# Designing an antibody Fv against a BrnT family toxin

The starting design is an antibody Fv that the prediction cannot place reliably on its target, a bacterial BrnT family toxin. Every structure and outcome here is computed rather than measured.

Target: MRVDELIWDDWNEQHIAEHNVTPDEVEEACQTKPIQARRTRDDKYAVFGTTDSGRYLTVILSSRGRNSYYVVTARDMDVRERATYRKAGK

Starting design: VH: QVQLQQSGAELVKPGASVKLSCTPSGFNVTSILLQWVKQRPEQGLEWIGRIFPVFGSIKYDPKFQGKATITADTSSNTAYLQLSSLTSEDTAVYYCASRVFDFEELKMSAYWGQGTTVTVSS VL: DIEMTQSPSSLGVSVGEKVTMSCKSSQNLYHDFRKIQLLAWYQQKPGQSPKLLIYWASNRESGVPDRFTGTGSGTDFTLTISSVKAEDLAVYYCQQHSGNHVTFGAGTKLELK

Residues are numbered sequentially along each chain, not by an antibody scheme. Each candidate is built from and compared with the baseline, the best design so far.

## 1. Heavy-chain F103

Problem: What does heavy-chain F103→I do in CDR-H3?

Solution: The calculation disfavors it. An aromatic ring gives way to a smaller, branched side chain, but neither design has a reliable pose to explain the difference.

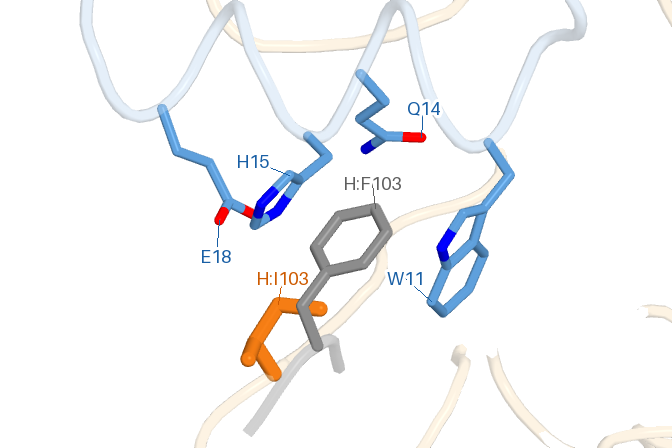
Heavy-chain F103→I with target W11, Q14, H15 and E18, the old side chain in gray, the new in orange and the target in blue. Each close-up shows one of several predicted models, with close polar atoms joined by dashes; the text follows the consensus of the predictions, so the two can differ.

## 2. Light-chain N100

Problem: How does light-chain N100→S fare in CDR-L3?

Solution: It is predicted to be tolerated, with no clear gain. The polar side chain shrinks, the pose stays uncertain, and the baseline stands.

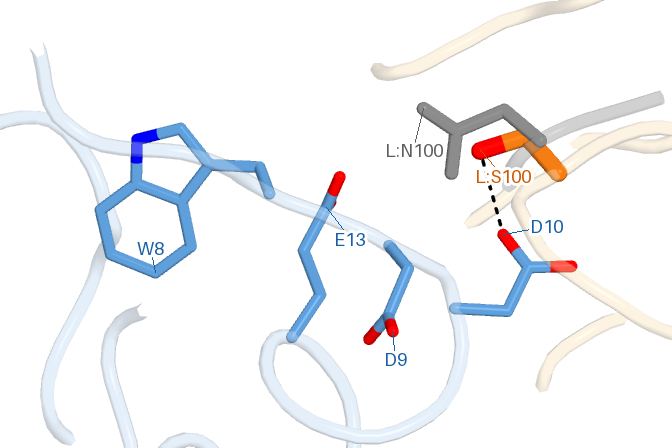
Light-chain N100→S with target W8, D9, D10 and E13.

## 3. Aromatic positions in both chains

Problem: What follows from heavy-chain F55→Y and F103→I with light-chain Y30→L?

Solution: A weaker binder is expected, and no dependable pose emerges. F103→I was disfavored alone, so the result says little about its companions.

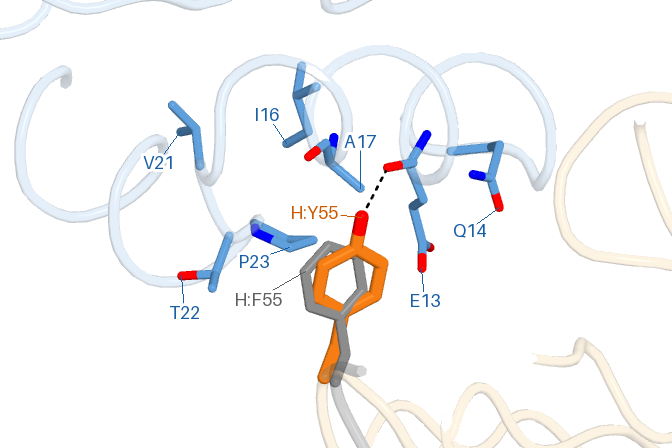
Heavy-chain F55→Y with target E13, I16, A17, V21, T22 and P23.

## 4. CDR-H1 and CDR-H2

Problem: What do heavy-chain L33→D, F52→L and F55→E do together?

Solution: They are predicted to be damaging. The loops lose aromatic surface and gain negative charge, but with placement unresolved, contacts offer no explanation.

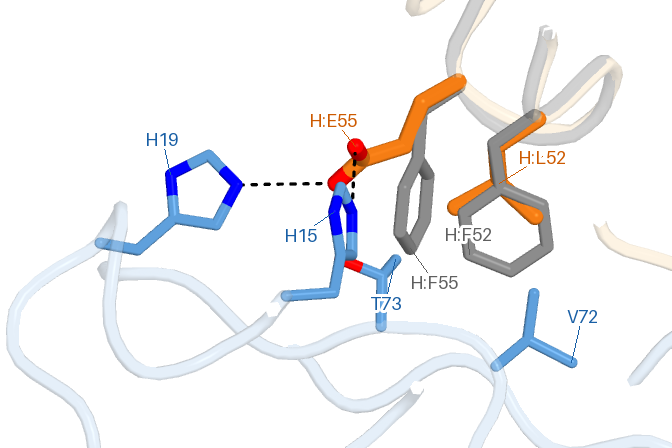
Heavy-chain F55→E and F52→L with target H15, H19, V72 and T73, the old binder laid onto the new pose.

## 5. CDR-H3 and CDR-L1

Problem: What about heavy-chain F101→I and F103→I with light-chain F33→D?

Solution: This candidate is disfavored by the calculation. It removes three rings and still lacks a trustworthy pose. F103→I again makes the other substitutions hard to judge.

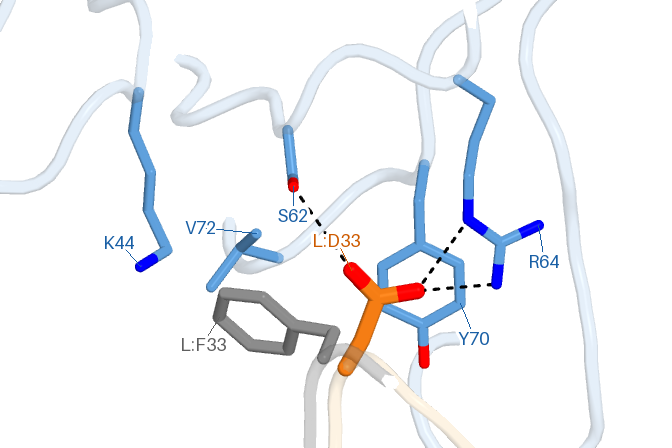
Light-chain F33→D with target K44, S62, R64, Y70 and V72.

## 6. CDR-H2 and CDR-L3

Problem: How do heavy-chain F55→V and S57→A fare with light-chain G99→L?

Solution: The candidate is expected to bind more weakly. It gives up a ring, a hydroxyl and a flexible glycine, and its uncertain placement leaves the cause open.

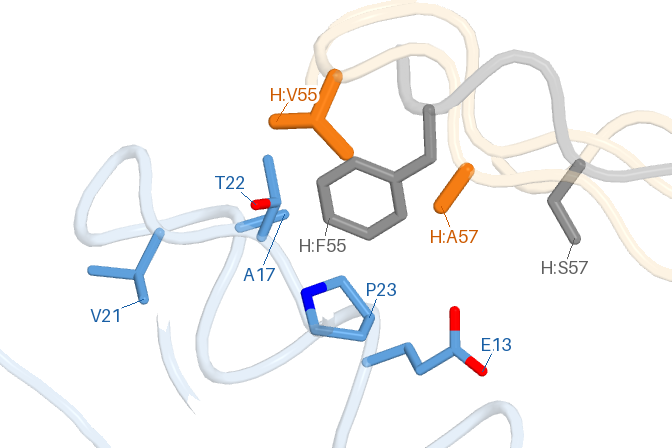
Heavy-chain F55→V and S57→A with target E13, A17, V21, T22 and P23.

## 7. Heavy-chain F101 and light-chain R34

Problem: What happens when heavy-chain F101→I joins light-chain R34→F?

Solution: The calculation favors the pair, which enters the baseline. A credible pose appears, with heavy-chain I101 against target W11 and Q14, and light-chain F34 also against W11. Nonpolar side chains plausibly suit this tryptophan's broad ring, though neither substitution can take the credit alone.

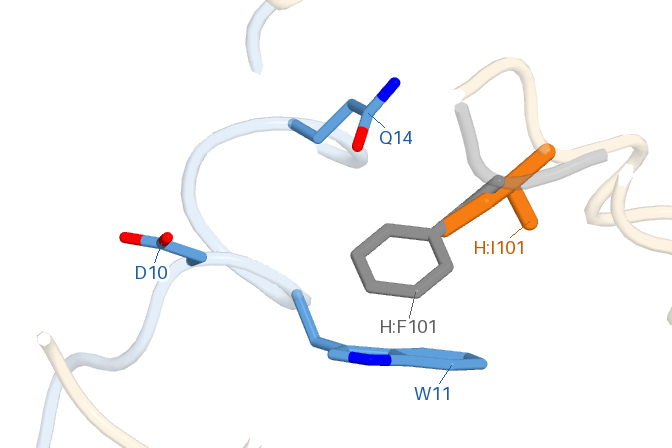
Heavy-chain F101→I with target D10, W11 and Q14.

## 8. CDR-H2 and CDR-L2

Problem: What comes of heavy-chain V54→E with light-chain W56→M?

Solution: They are predicted to be tolerated, without displacing the baseline. Light-chain M56 meets target W11 as the tryptophan did, suggesting that a ring is optional here. Heavy-chain V54 only grazed target A17 and N20, and glutamate finds no lasting partner. At target E13, heavy-chain K59 gains a salt bridge while heavy-chain F55 loses contact.

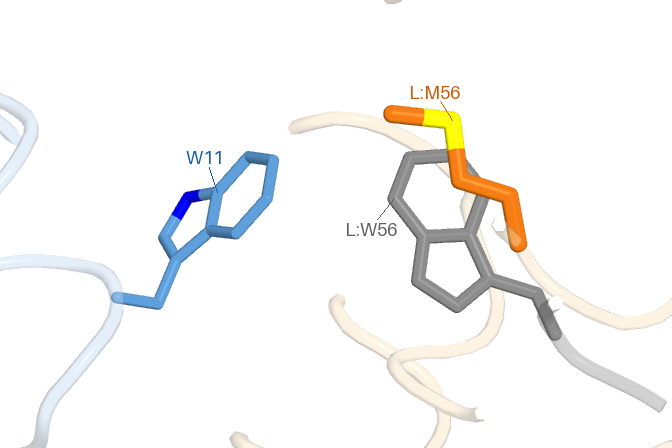
Light-chain W56→M with target W11.

## 9. Heavy-chain F103 in the current baseline

Problem: What does heavy-chain F103→I do in this background?

Solution: A much weaker binder is expected. The phenylalanine lay against target W11, Q14, H15 and E18, and with isoleucine the pose becomes unreliable. The flat ring probably covers this helical surface in a way that a shorter, branched side chain cannot.

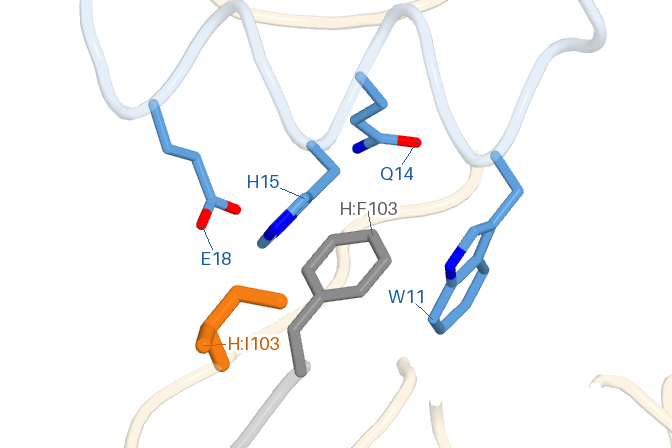
Heavy-chain F103→I with target W11, Q14, H15 and E18.

## 10. CDR-L1 and CDR-L3

Problem: How does the calculation judge light-chain D32→E, F33→D and N100→S?

Solution: It strongly favors them, and all three are carried forward. Light-chain F33 rested against target K44, Y70 and V72. Aspartate gives up Y70, keeps the others, and adds a hydrogen bond to target S62 and a salt bridge to target R64. Light-chain E32 retains its predecessor's bridge to R64 and also lies against it.

Light-chain S100 only brushes target D10, where asparagine also brushed W8 and D9. Matching acids to the basic strand surface is a likely reason for the gain, although no substitution is isolated here.

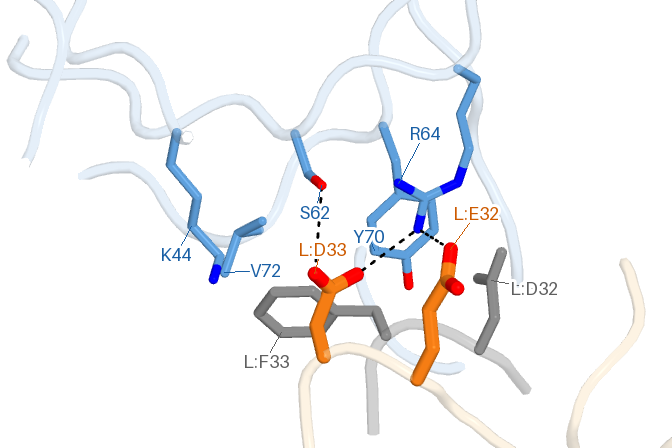
Light-chain F33→D and D32→E with target K44, S62, R64, Y70 and V72.

## 11. Lysines in CDR-L3

Problem: What is the effect of light-chain H97→K and G99→K?

Solution: They are predicted to be severely damaging. Light-chain K97 trades histidine's packing against target W11 for a hydrogen bond involving backbone there and a salt bridge to target D10. Light-chain K99 merely skims target D9 to W11, losing glycine's backbone-to-backbone hydrogen bond with D10. Heavy-chain R99 and I101 also let go of target Q14. The new charge pair apparently cannot repay these losses.

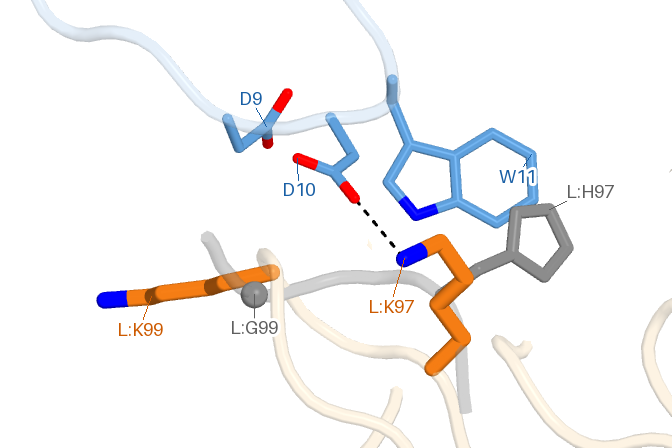
Light-chain H97→K and G99→K with target D9, D10 and W11.

## 12. CDR-H2, CDR-L1 and CDR-L3

Problem: What about heavy-chain F55→W with light-chain D33→V and S100→D?

Solution: The calculation disfavors this candidate. Heavy-chain F55 touched target V21 and T22, while tryptophan spreads over E13, I16, A17, T22 and P23. Light-chain V33 meets only target Y70, forfeiting aspartate's bonds to S62 and R64, and light-chain D100 loses serine's faint touch on target D10. The lost polar bonds may outweigh both the broader packing and a new salt bridge from heavy-chain K59 to D10.

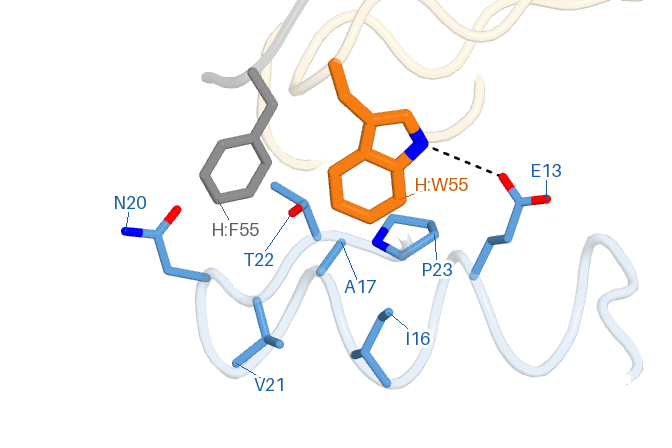
Heavy-chain F55→W with target E13, I16, A17, V21, T22 and P23.

## 13. Light-chain V102

Problem: Does light-chain V102→L matter in CDR-L3?

Solution: It is expected to weaken binding. Both side chains only graze target D10. Light-chain H97 leaves target W11 and light-chain D33 reaches target Y70, but these shifts do not clearly explain the result.

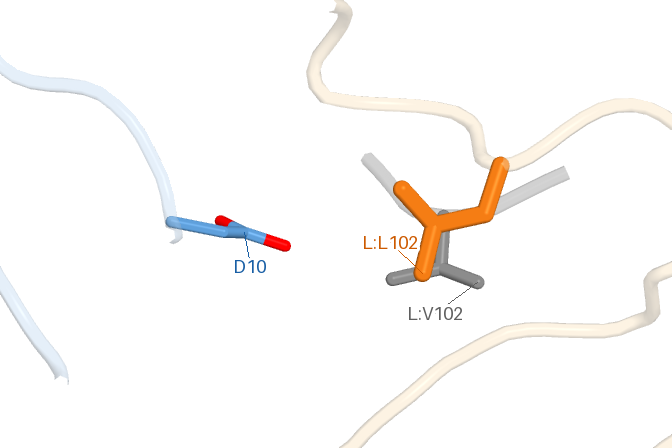
Light-chain V102→L with target D10.

## 14. CDR-H1, CDR-H3 and CDR-L3

Problem: How do heavy-chain L33→T and I101→W fare with light-chain S98→N?

Solution: The combination is predicted to be damaging. Heavy-chain W101 keeps target W11 but loses Q14, and light-chain H31 slips off W11. Heavy-chain T33 drops leucine's slight contact with target D10 and Q14, and light-chain N98 drops serine's with target D9. The larger ring may crowd the area around W11, but it is not tested alone.

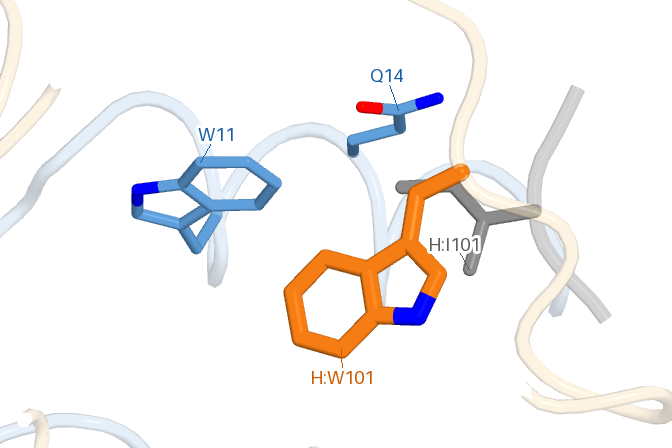
Heavy-chain I101→W with target W11 and Q14.

## 15. Light-chain Y30

Problem: What does light-chain Y30→L do by itself in CDR-L1?

Solution: It is predicted to be highly advantageous and joins the baseline. Neither residue holds a lasting contact with the target. Heavy-chain F55 gains target I16, while heavy-chain I101 leaves target Q14 and light-chain H97 leaves target W11. These changes do not account for the gain, which may come indirectly through the shape of CDR-L1.

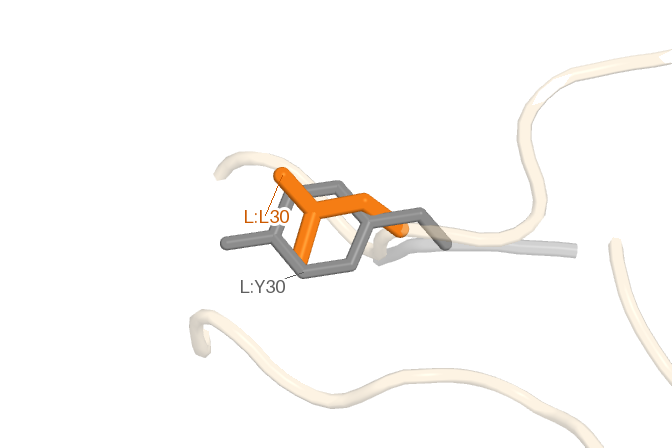
Light-chain Y30→L, with no target residue close enough to be drawn.

## 16. Light-chain F34, G99 and S100

Problem: What follows from light-chain F34→Y, G99→L and S100→T?

Solution: The candidate is expected to be a much weaker binder. Light-chain F34 nestled against target W11, H15 and V72. Tyrosine keeps W11 but hydrogen-bonds to H15 and the V72 backbone, while light-chain D33 loses its packing with target K44 and V72.

Light-chain L99 leans on target D9 without glycine's backbone bond to D10, and light-chain T100 loses serine's slight contact with that loop. The same backbone bond vanished with lysine, suggesting that glycine permits a close approach, though neither candidate isolates it.

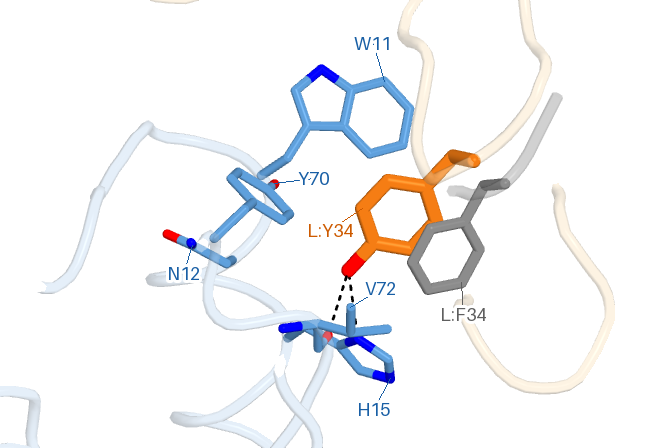
Light-chain F34→Y with target W11, N12, H15, Y70 and V72.

## What this target wants

The best design is candidate 15, carrying heavy-chain F101→I and light-chain Y30→L, D32→E, F33→D, R34→F and N100→S. It has a confidently modelled interface and is expected to bind far more strongly than the start.

Final design: VH: QVQLQQSGAELVKPGASVKLSCTPSGFNVTSILLQWVKQRPEQGLEWIGRIFPVFGSIKYDPKFQGKATITADTSSNTAYLQLSSLTSEDTAVYYCASRVIDFEELKMSAYWGQGTTVTVSS VL: DIEMTQSPSSLGVSVGEKVTMSCKSSQNLLHEDFKIQLLAWYQQKPGQSPKLLIYWASNRESGVPDRFTGTGSGTDFTLTISSVKAEDLAVYYCQQHSGSHVTFGAGTKLELK

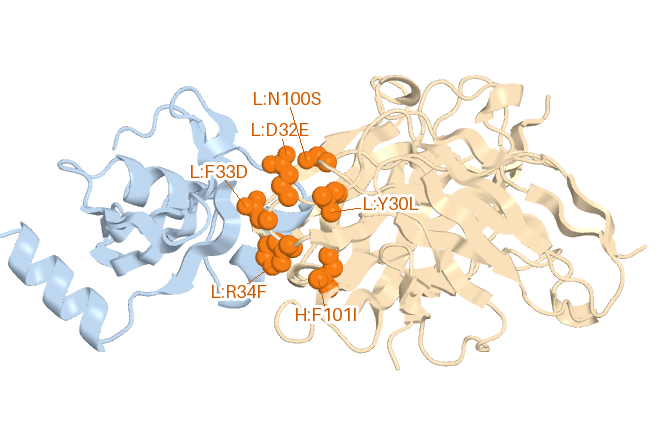
The final complex, with the target in pale blue, the binder in pale orange and side chains that differ from the start as orange spheres.

The predictions favor a largely nonpolar enclosure for target W11, built from heavy-chain I101 and F103 and light-chain H31, F34, I36, L38 and W56. The case for a ring is clearest at heavy-chain 103, while light-chain 56 appears to accept methionine. Heavy-chain F52 and F55 cover the target helix around E13 and A17.

Around this core, the favored design matches charges. Light-chain E32 and D33 pair with target R64, heavy-chain R50 with target D10 and E13, and heavy-chain R99 with D10. The match is imperfect, since heavy-chain D102 remains near the like charge of target E18. The predictions also favor leucine at light-chain 30, outside the contact surface, and designs that keep glycine at light-chain 99 bonded to the D10 backbone.

They argue against isoleucine at heavy-chain 103 and leucine at light-chain 102. On evidence from combined substitutions, they also discourage removing the acid at light-chain 33 or adding side-chain bulk at light-chain 99, even when new contacts appear elsewhere.